# Fitting a nanobody to lumazine synthase

A surface that mixes hydrophobic side chains with carboxylates poses a chemical problem: a binder must cover the greasy patches while giving partners to any charges it takes out of water. This site on 6,7-dimethyl-8-ribityllumazine synthase from Albugo presented such a mixture.

Target sequence: MNKAVLSLPLGRILIVAMEEPKPMIEALLLRCKDQLAKYQVQARNVHVLLLQDSDQFLLAIQQGYQANTFDGVICIGCVFPTKHRQVRPNVEDPSLPFRYDAVTHEVMEASLDMDVPIIWGVLPANDETDALEVFGLGKEEGFFAEEVATRVVKMALLNKILFCHPQKFE

Starting nanobody: EVQLVESGGGLVQTGDSLRLSCAASGSLSGLVYMAWFRQAPGKQRELVARVYFGGILSYADFAKVRFTISRDTAKQTVYLQMSSLRPEDTAVYYCAVRVGGEKYWGQGTQVTVSS

Computed backbone of the complex, before any changes:
């Protein structure tokens, strides 16, 4: 990493993550945190919020941002469109793919409105085994969590460089 | 439903370059990734590279240096640029697209690298 650019301190990174499936999510979080540490983002400046449902991402981001400023946000999770947790088991929820698309769109709009990079790493999968493949944790080796962490750092640094404090131009 | 059409395969010599294309038709609403896999005779299908909806790229170790995946969102097309081809790269290359919980496969395009 360029040493001159690395002298710009990144303050706080927010990770908003779905809680389940717990072993997979913990592995992704560990990889994200390890990668952030390689970019000199101190562990005390990495904040994690856990969610049960993908519908909660936008609210959690907005509430977290009201309480603190963050240089970047990572969203990590997996949704299972064919699974249903309503009172009537085995009933598919046909609206779930539509709600996933809507949440994705609204989070992208929020990133523009809040002038903070939000990296959307919430992906659908058929089941937990398939999710391992999607995130590169299975036999199809990959580095999804590391690439997400790298991207939020690069975008946060670019944002600080290109959009200097407005008072510097007055 | 998504339909995939691969093109660009063929017979080339060691050291040559080749560009594979895969055009997707149908709705990509809920796109997770577009990817290339390959399968050599008698071997299991293996990931070559994929590009996630948000632009995150992922490569197999053997592909990191010599292959580049890219996407043209307007044309719903994914490319695999292969450079410095070796006889070991001989395989059927398959396009794959994941939309929501569904994974779609192309019929494959043969790449043969002669010495």
């Amino acid at each position: 990493m360029n040493k001159a650019v690395l002298s710009l301190p990144l303050g706080r990174i927010l990770i908003v993550a779905m809680e389940e499936p717990k072993p997979m999510i913990e592995a992704l979080l560990l990889r994200c945190k390890d990668q952030l540490a390689k970019y000199q983002v101190q562990a005390r400046n990495v904040h994690v919020l856990l969610l049960q449902d993908s519908d909660q991402f936008l609210l959690a981001i907005q509430q977290g941002y009201q309480a603190n400023t963050f240089d970047g946000v990572i969203c990590i999770g997996c949704v299972f469109p064919t699974k249903h947790r309503q009172v009537r088991p085995n009933v598919e929820d046909p609206s779930l793919p539509f709600r996933y698309d809507a949440v994705t769109h609204e989070v992208m709009e929020a990133s523009l409105d809040m002038d903070v990079p939000i990296i959307w790493g919430v992906l659908p999968a058929n089941d937990e085994t398939d999710a391992l493949e999607v995130f590169g944790l299975g036999k199809e080796e990959g580095f999804f969590a590391e690439e997400v962490a790298t991207r939020v750092v690069k975008m946060a640094l670019l944002n600080k460089i290109l959009f200097c404090h407005p008072q510097k131009f007055e | 439903e998504v339909q995939l059409v691969e093109s660009g395969g063929g017979l080339v010599q060691t050291g040559d370059s080749l560009r594979l294309s895969c055009a997707a038709s149908g709705s990509l609403s809920g796109l997770v990734y577009m990817a290339w896999f390959r399968q050599a005779p008698g071997k299991q299908r293996e990931l070559v590279a994929r590009v996630y909806f948000g632009g995150i790229l992922s490569y197999a170790d053997f592909a990191k240096v010599r292959f580049t995946i890219s996407r043209d969102t307007a044309k719903q097309t994914v490319y695999l640029q292969m450079s410095s081809l070796r006889p070991e790269d001989t395989a059927v290359y398959y396009c794959a697209v994941r939309v929501g919980g569904e994974k779609y496969w192309g019929q494959g395009t043969q790449v043969t690298v002669s010495s």

Every verdict on binding here came from scoring predicted structures, with nothing measured. Numbering is sequential along each chain rather than by an antibody scheme. All changes were made in the binder, each time on the best design so far, called the template.

## CDR2 and the acidic residues

Asparagine in place of Arg50, with histidine in place of Tyr52, made a variant far inferior by the score. Arg50 had formed a salt bridge with target Glu140, while Tyr52 had lain against target Leu123 and Phe144 and hydrogen-bonded to the Val134 backbone. No reliable pose emerged; perhaps the shorter side chains could not reach these partners.

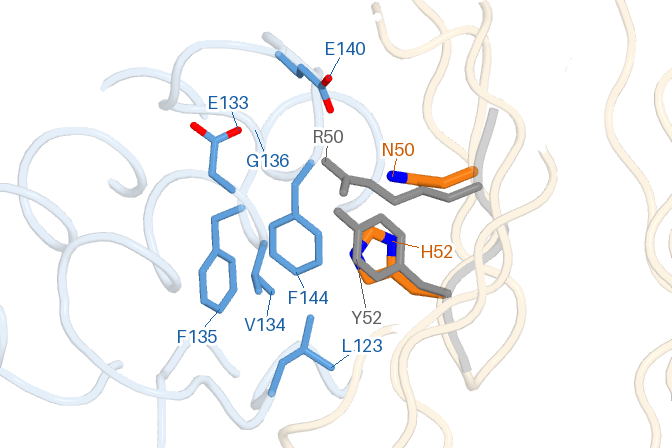
Histidine in place of Tyr52 and asparagine in place of Arg50 (old gray, new orange), with target Leu123, Glu140 and Phe144 (blue). Each close-up shows one of several predicted models, with close polar atoms joined by dashes; the discussion ignores those that don't recur across predictions.

## CDR3 and the proline-rich patch

With proline in place of Ser29 and tyrosine in place of Gly100, predicted affinity increased. Position 29 gave up a hydrogen bond to target Asp101. Where glycine had only grazed target Pro124, the new ring covered it along with Pro81, Leu96 and Pro97. Burying this nonpolar patch plausibly helped, though neither change was tested alone. Both entered the template.

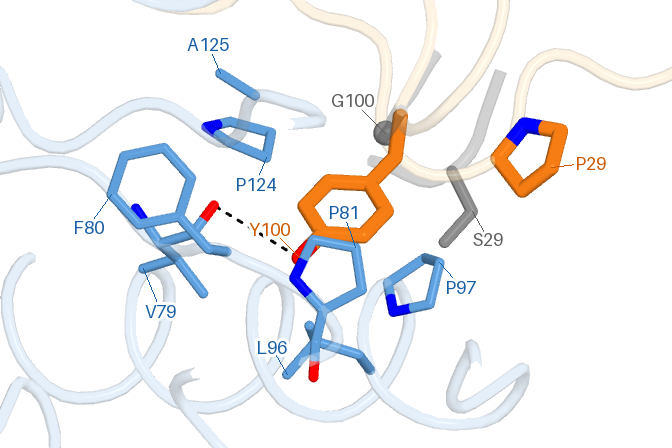
Tyrosine in place of Gly100 and proline in place of Ser29, with target Pro81, Leu96, Pro97 and Pro124.

Histidine in place of Tyr52 and arginine in place of binder Tyr100 were predicted to be strongly deleterious together. Both tyrosines had covered hydrophobic target residues, which more polar replacements might suit poorly, but no dependable pose was available to show this.

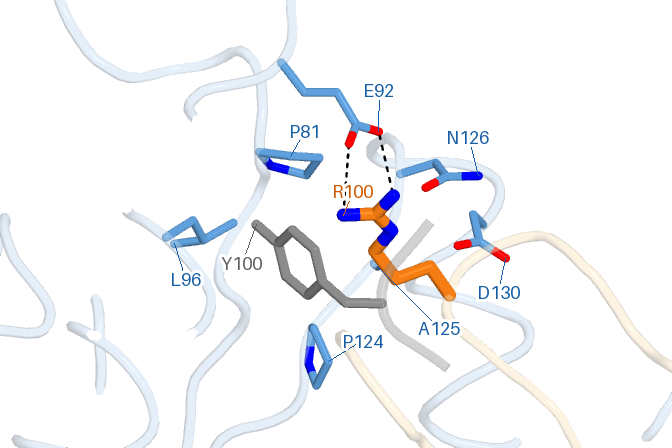
Arginine in place of binder Tyr100, with target Pro81, Leu96 and Pro124.

## The loops around Glu133, Arg151 and Pro124

The next variant had asparagine in place of Tyr33, tyrosine in place of Arg50 and glutamine in place of Gly54, and the modelled interaction got weaker. Tyr33's hydrogen bond to target Glu133 disappeared, as did Arg50's salt bridges to Glu133 and Glu140. A new hydrogen bond from Gln54 to the target's Trp120 backbone apparently could not compensate.

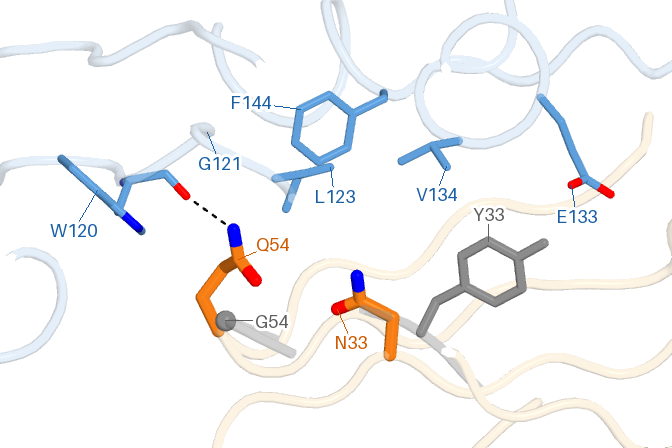
Glutamine in place of Gly54 and asparagine in place of Tyr33, with target Trp120 and Glu133.

Leucine in place of Gly55, with phenylalanine in place of binder Tyr100, had a positive predicted effect. Leucine, like glycine, only brushed target Arg151. Phenylalanine kept the old ring's partners and added target Val79 and Tyr100, while binder Ala60 and Asp61 met target Glu141. Broader packing may explain the gain, and this variant became the template.

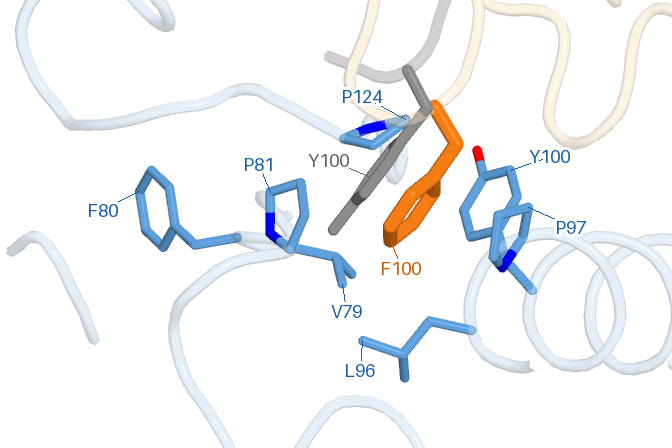
Phenylalanine in place of binder Tyr100, with target Val79, Leu96, Pro97 and Tyr100.

Tyrosine in place of Phe53 and lysine in place of Ser58 decreased predicted affinity. Either ring at 53 rested on target Thr104, but lysine lost serine's contact with target Gly142. Binder Tyr33 and Arg50 also lost hydrogen bonds to target Glu133, suggesting that the disturbance spread.

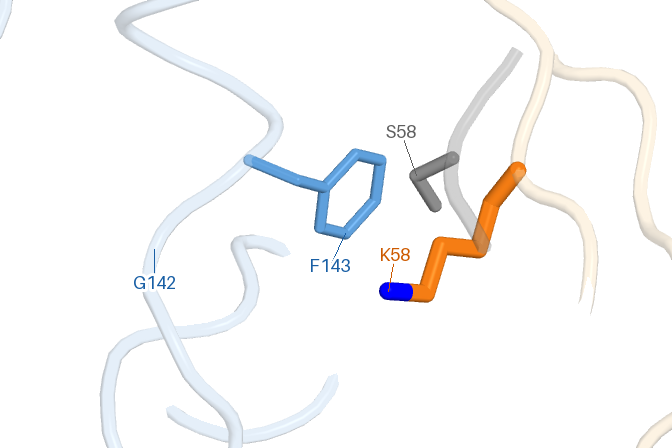
Lysine in place of Ser58, with target Gly142 and Phe143.

A variant with serine in place of Pro29, phenylalanine in place of Tyr52 and arginine in place of Phe100 was far inferior by the score. Position 29 let go of target Pro97 and Phe98, and removing the hydroxyl at 52 ended the bond to target Val134. Arginine covered less of the hydrophobic patch than the ring had. Any of these losses could have mattered.

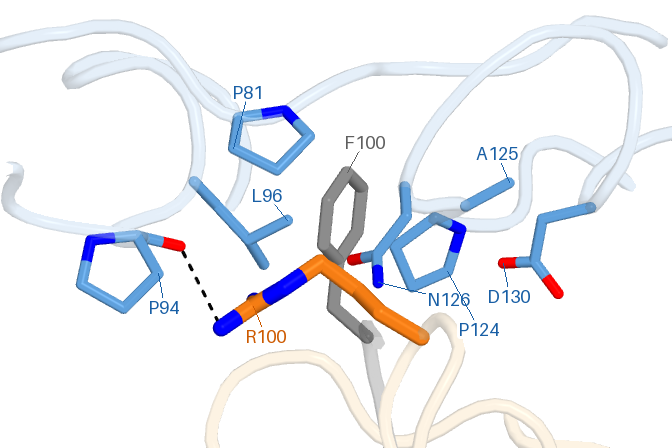
Arginine in place of Phe100, with target Leu96, Pro124 and Ala125, the old binder laid onto the new pose.

For asparagine in place of Tyr33, lysine in place of Arg50 and leucine in place of Phe53, the predicted effect was strongly negative. The old residues had engaged target Glu133, Glu140 and Thor104, and the variant could not be placed with confidence. Lysine keeps arginine's charge but lacks its broad hydrogen-bonding group, which may have contributed.

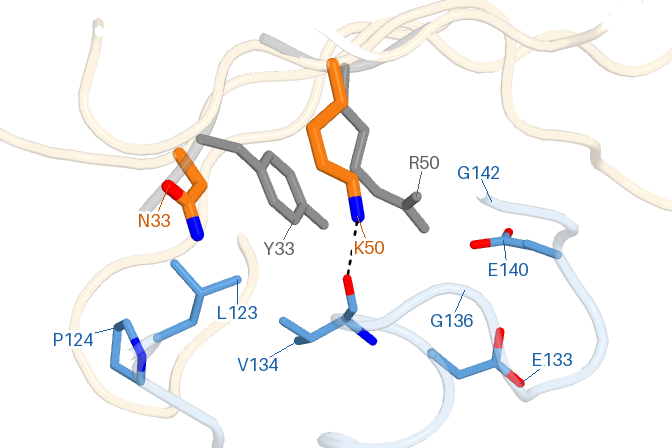
Lysine in place of Arg50 and asparagine in place of Tyr33, with target Glu133 and Glu140.

## CDR1 and CDR3 beside Pro124 and Asn126

Leucine in place of Gly30, threonine in place of Ser58 and lysine in place of Phe100 made the modelled interaction much weaker. Gly30's backbone had bonded to target Asp101, Ser58 had touched target Gly142, and Phe100 had covered the proline-rich patch. Without a trustworthy pose, a mismatch between lysine's charge and that patch remained only a possible cause.

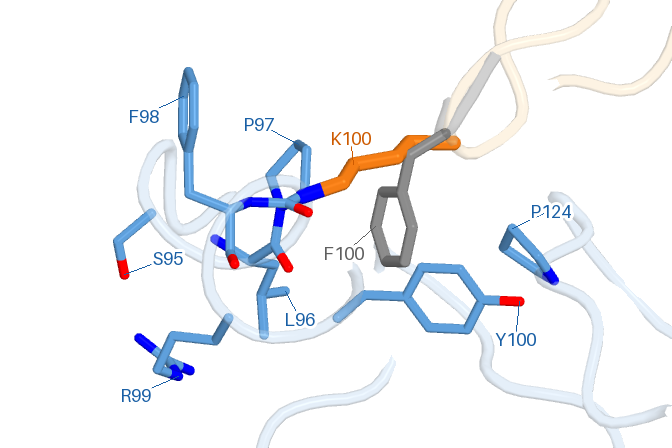
Lysine in place of Phe100, with target Leu96, Pro97 and Pro124, the variant laid onto the template's pose.

With tyrosine in place of Leu31, isoleucine in place of Gly101 and serine in place of Lys103, predicted affinity decreased sharply. Tyr31 reached target Thr104 and Trp120, and Ile101 reached target Pro81, Ala125 and Asn126. However, Lys103's salt bridge to target Glu133 vanished, the pose shifted, and binder Pro29 and Gly30 lost their contacts. Local gains can come at a cost elsewhere.

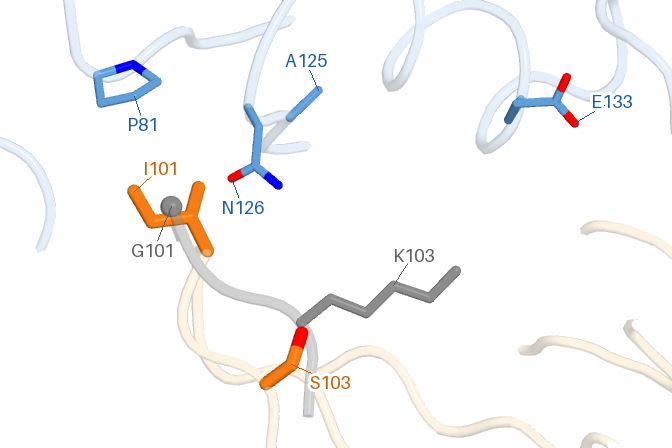
Isoleucine in place of Gly101 and serine in place of Lys103, with target Pro81, Ala125, Asn126 and Glu133.

Isoleucine in place of Val32, tyrosine in place of Phe100 and valine in place of Gly101 were together predicted to be beneficial. Ile32 traded target Leu123 for target Tyr100, and the binder's ring at 100 lost target Val79 and Pro81. Val101 settled against target Pro124, Ala125 and Asn126, with a backbone hydrogen bond to Asn126, perhaps filling space that glycine had left open. All three changes were carried forward.

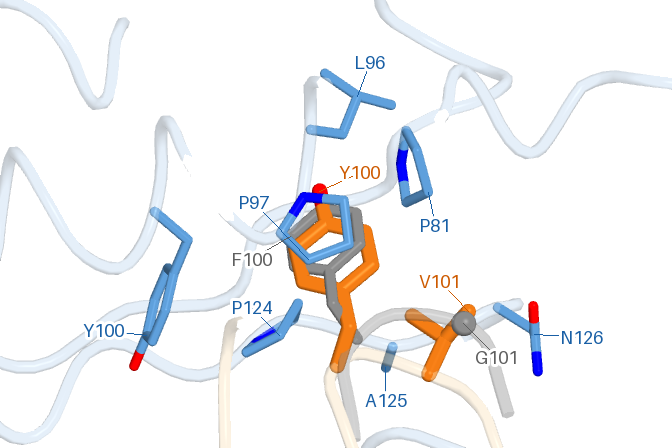
Tyrosine in place of Phe100 and valine in place of Gly101, with target Leu96, Pro124, Ala125 and Asn126.

Tryptophan in place of both Ile32 and binder Tyr100 had a negative predicted effect. Both rings found hydrophobic partners, but binder Tyr33 lost its packing against target Val134, and Tyr52 lost its hydrogen bond there. The added bulk may have displaced these neighbours.

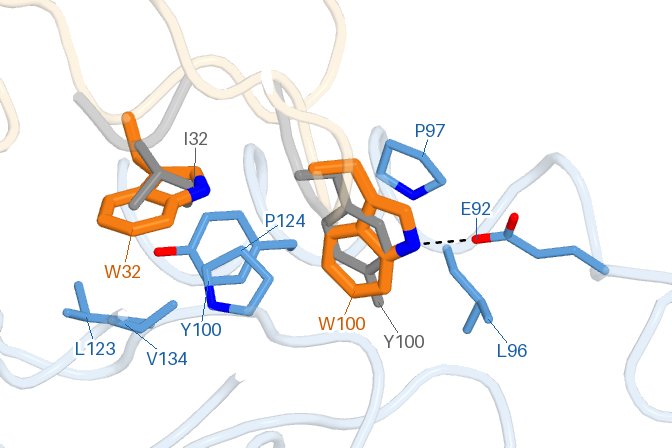
Tryptophan in place of binder Tyr100 and Ile32, with target Leu96, Leu123, Pro124 and Val134.

## CDR2 along the helix from Phe144 to Arg151

Proline in place of Phe53, lysine in place of Leu55 and isoleucine in place of Leu57 gave a variant superior by the score, which became the template. Position 53 had no persistent contact before or after, and 57 still only skimmed target Glu147. Lys55 lay against target Arg151 despite their like charges. These local contacts did not readily explain the gain, although binder Tyr33 recovered its hydrogen bond to target Glu133.

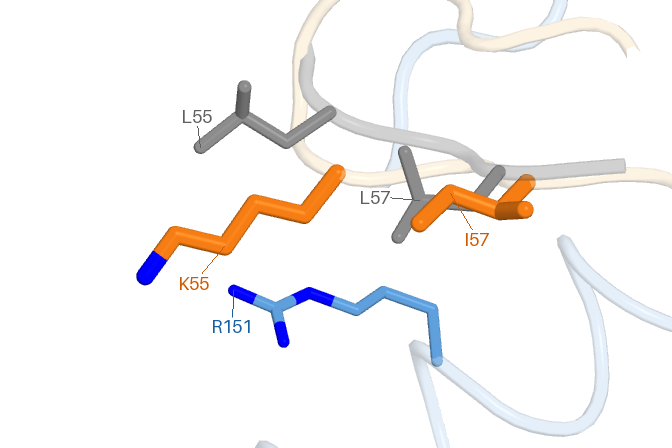
Lysine in place of Leu55 and isoleucine in place of Leu57, with target Arg151.

Lysine in place of Tyr52, glycine in place of Ser58 and tyrosine in place of Arg98 were predicted to be highly deleterious as a set. Arg98 had formed salt bridges with target Asp130 and Glu133, which neutral tyrosine cannot do. The ring at 52 and the side chain beside target Phe143 went too, and the uncertain pose left the cause unresolved.

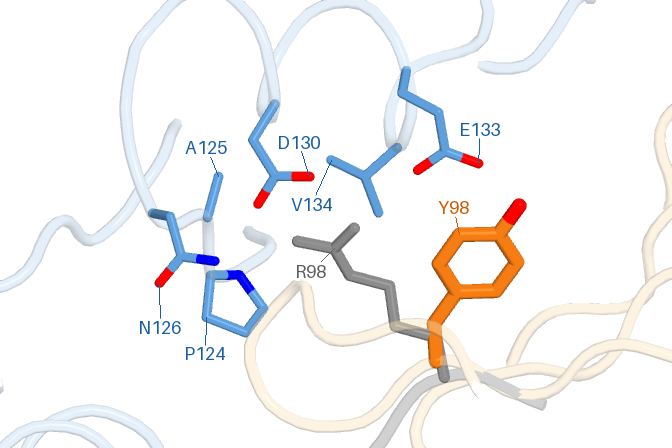
Tyrosine in place of Arg98, with target Asp130, Glu133 and Val134, the variant laid onto the template's pose.

With aspartate in place of both Gly54 and Tyr59, the modelled interaction got far weaker. The old residues had made only glancing contact with target Arg151 and Phe143, and no convincing pose emerged, so contacts offered little explanation. Extra negative charge near an acidic surface, or an altered loop shape, might have been responsible.

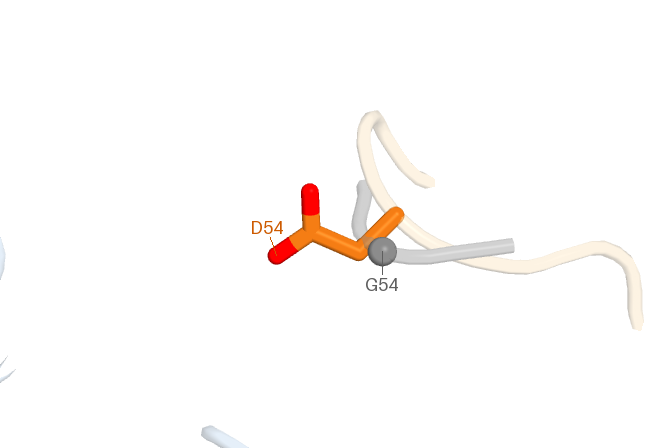
Aspartate in place of Gly54, the variant laid onto the template's pose, with no target residue near enough to draw.

Phenylalanine in place of Ile56 and lysine in place of binder Tyr100 greatly decreased predicted affinity. Ile56 had nestled among target Phe144, Glu147, Val148 and Arg151; in a shifted pose, the larger ring met Phe143, Glu146, Glu147 and Thr150. Lys100 rested only on target Pro124, leaving the tyrosine's partners behind. Poor fit at either position could have moved the binder.

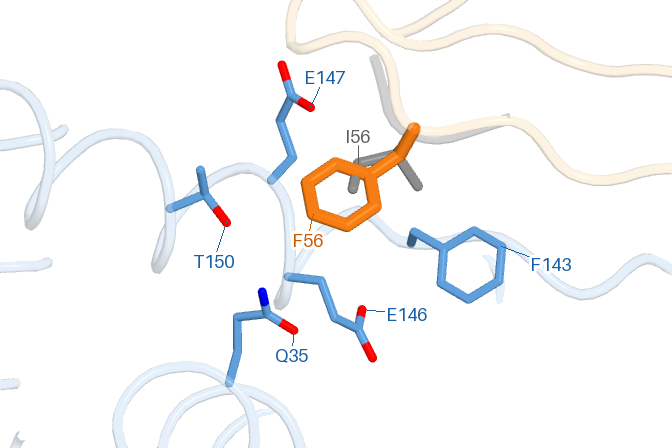
Phenylalanine in place of Ile56, with target Phe143, Glu146, Glu147 and Thr150, the old binder laid onto the new pose.

## The whole interface

The best design was the template carrying Pro29, Ile32, Pro53, Lys55, Ile57, Tyr100 and Val101. It was far superior to the start by the score, and its interface was predicted with confidence.

Final sequence: EVQLVESGGGLVQTGDSLRLSCAASGSLPGLIYMAWFRQAPGKQRELVARVYPGKIISYADFAKVRFTISRDTAKQTVYLQMSSLRPEDTAVYYCAVRVYVEKYWGQGTQVTVSS

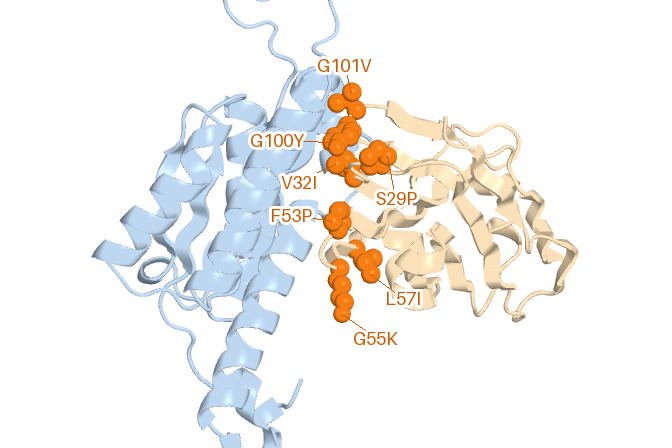
The final complex, with the target pale blue, the binder pale orange and side chains that differ from the start as orange spheres.

Because changes always came in groups, preferences at single positions remained inferences. On the nonpolar surfaces, the predictions favored tyrosine or phenylalanine at binder position 100, over target Leu96 and Pro97, with modest branched side chains at binder 32 and 101. They also favored keeping binder Ile56 against the target helix, and Tyr52, whose ring met target Leu123 and Phe144 while its hydroxyl bonded to the Val134 backbone.

Opposite target Asp130, Glu133 and Glu140, the predictions favored the positive charges of binder Arg50, Arg98 and Lys103, supported by the hydroxyl of Tyr33. They disfavored variants that dismantled this network, put a positive charge at 100, placed tryptophans at both 32 and 100, or added aspartates at 54 and 59.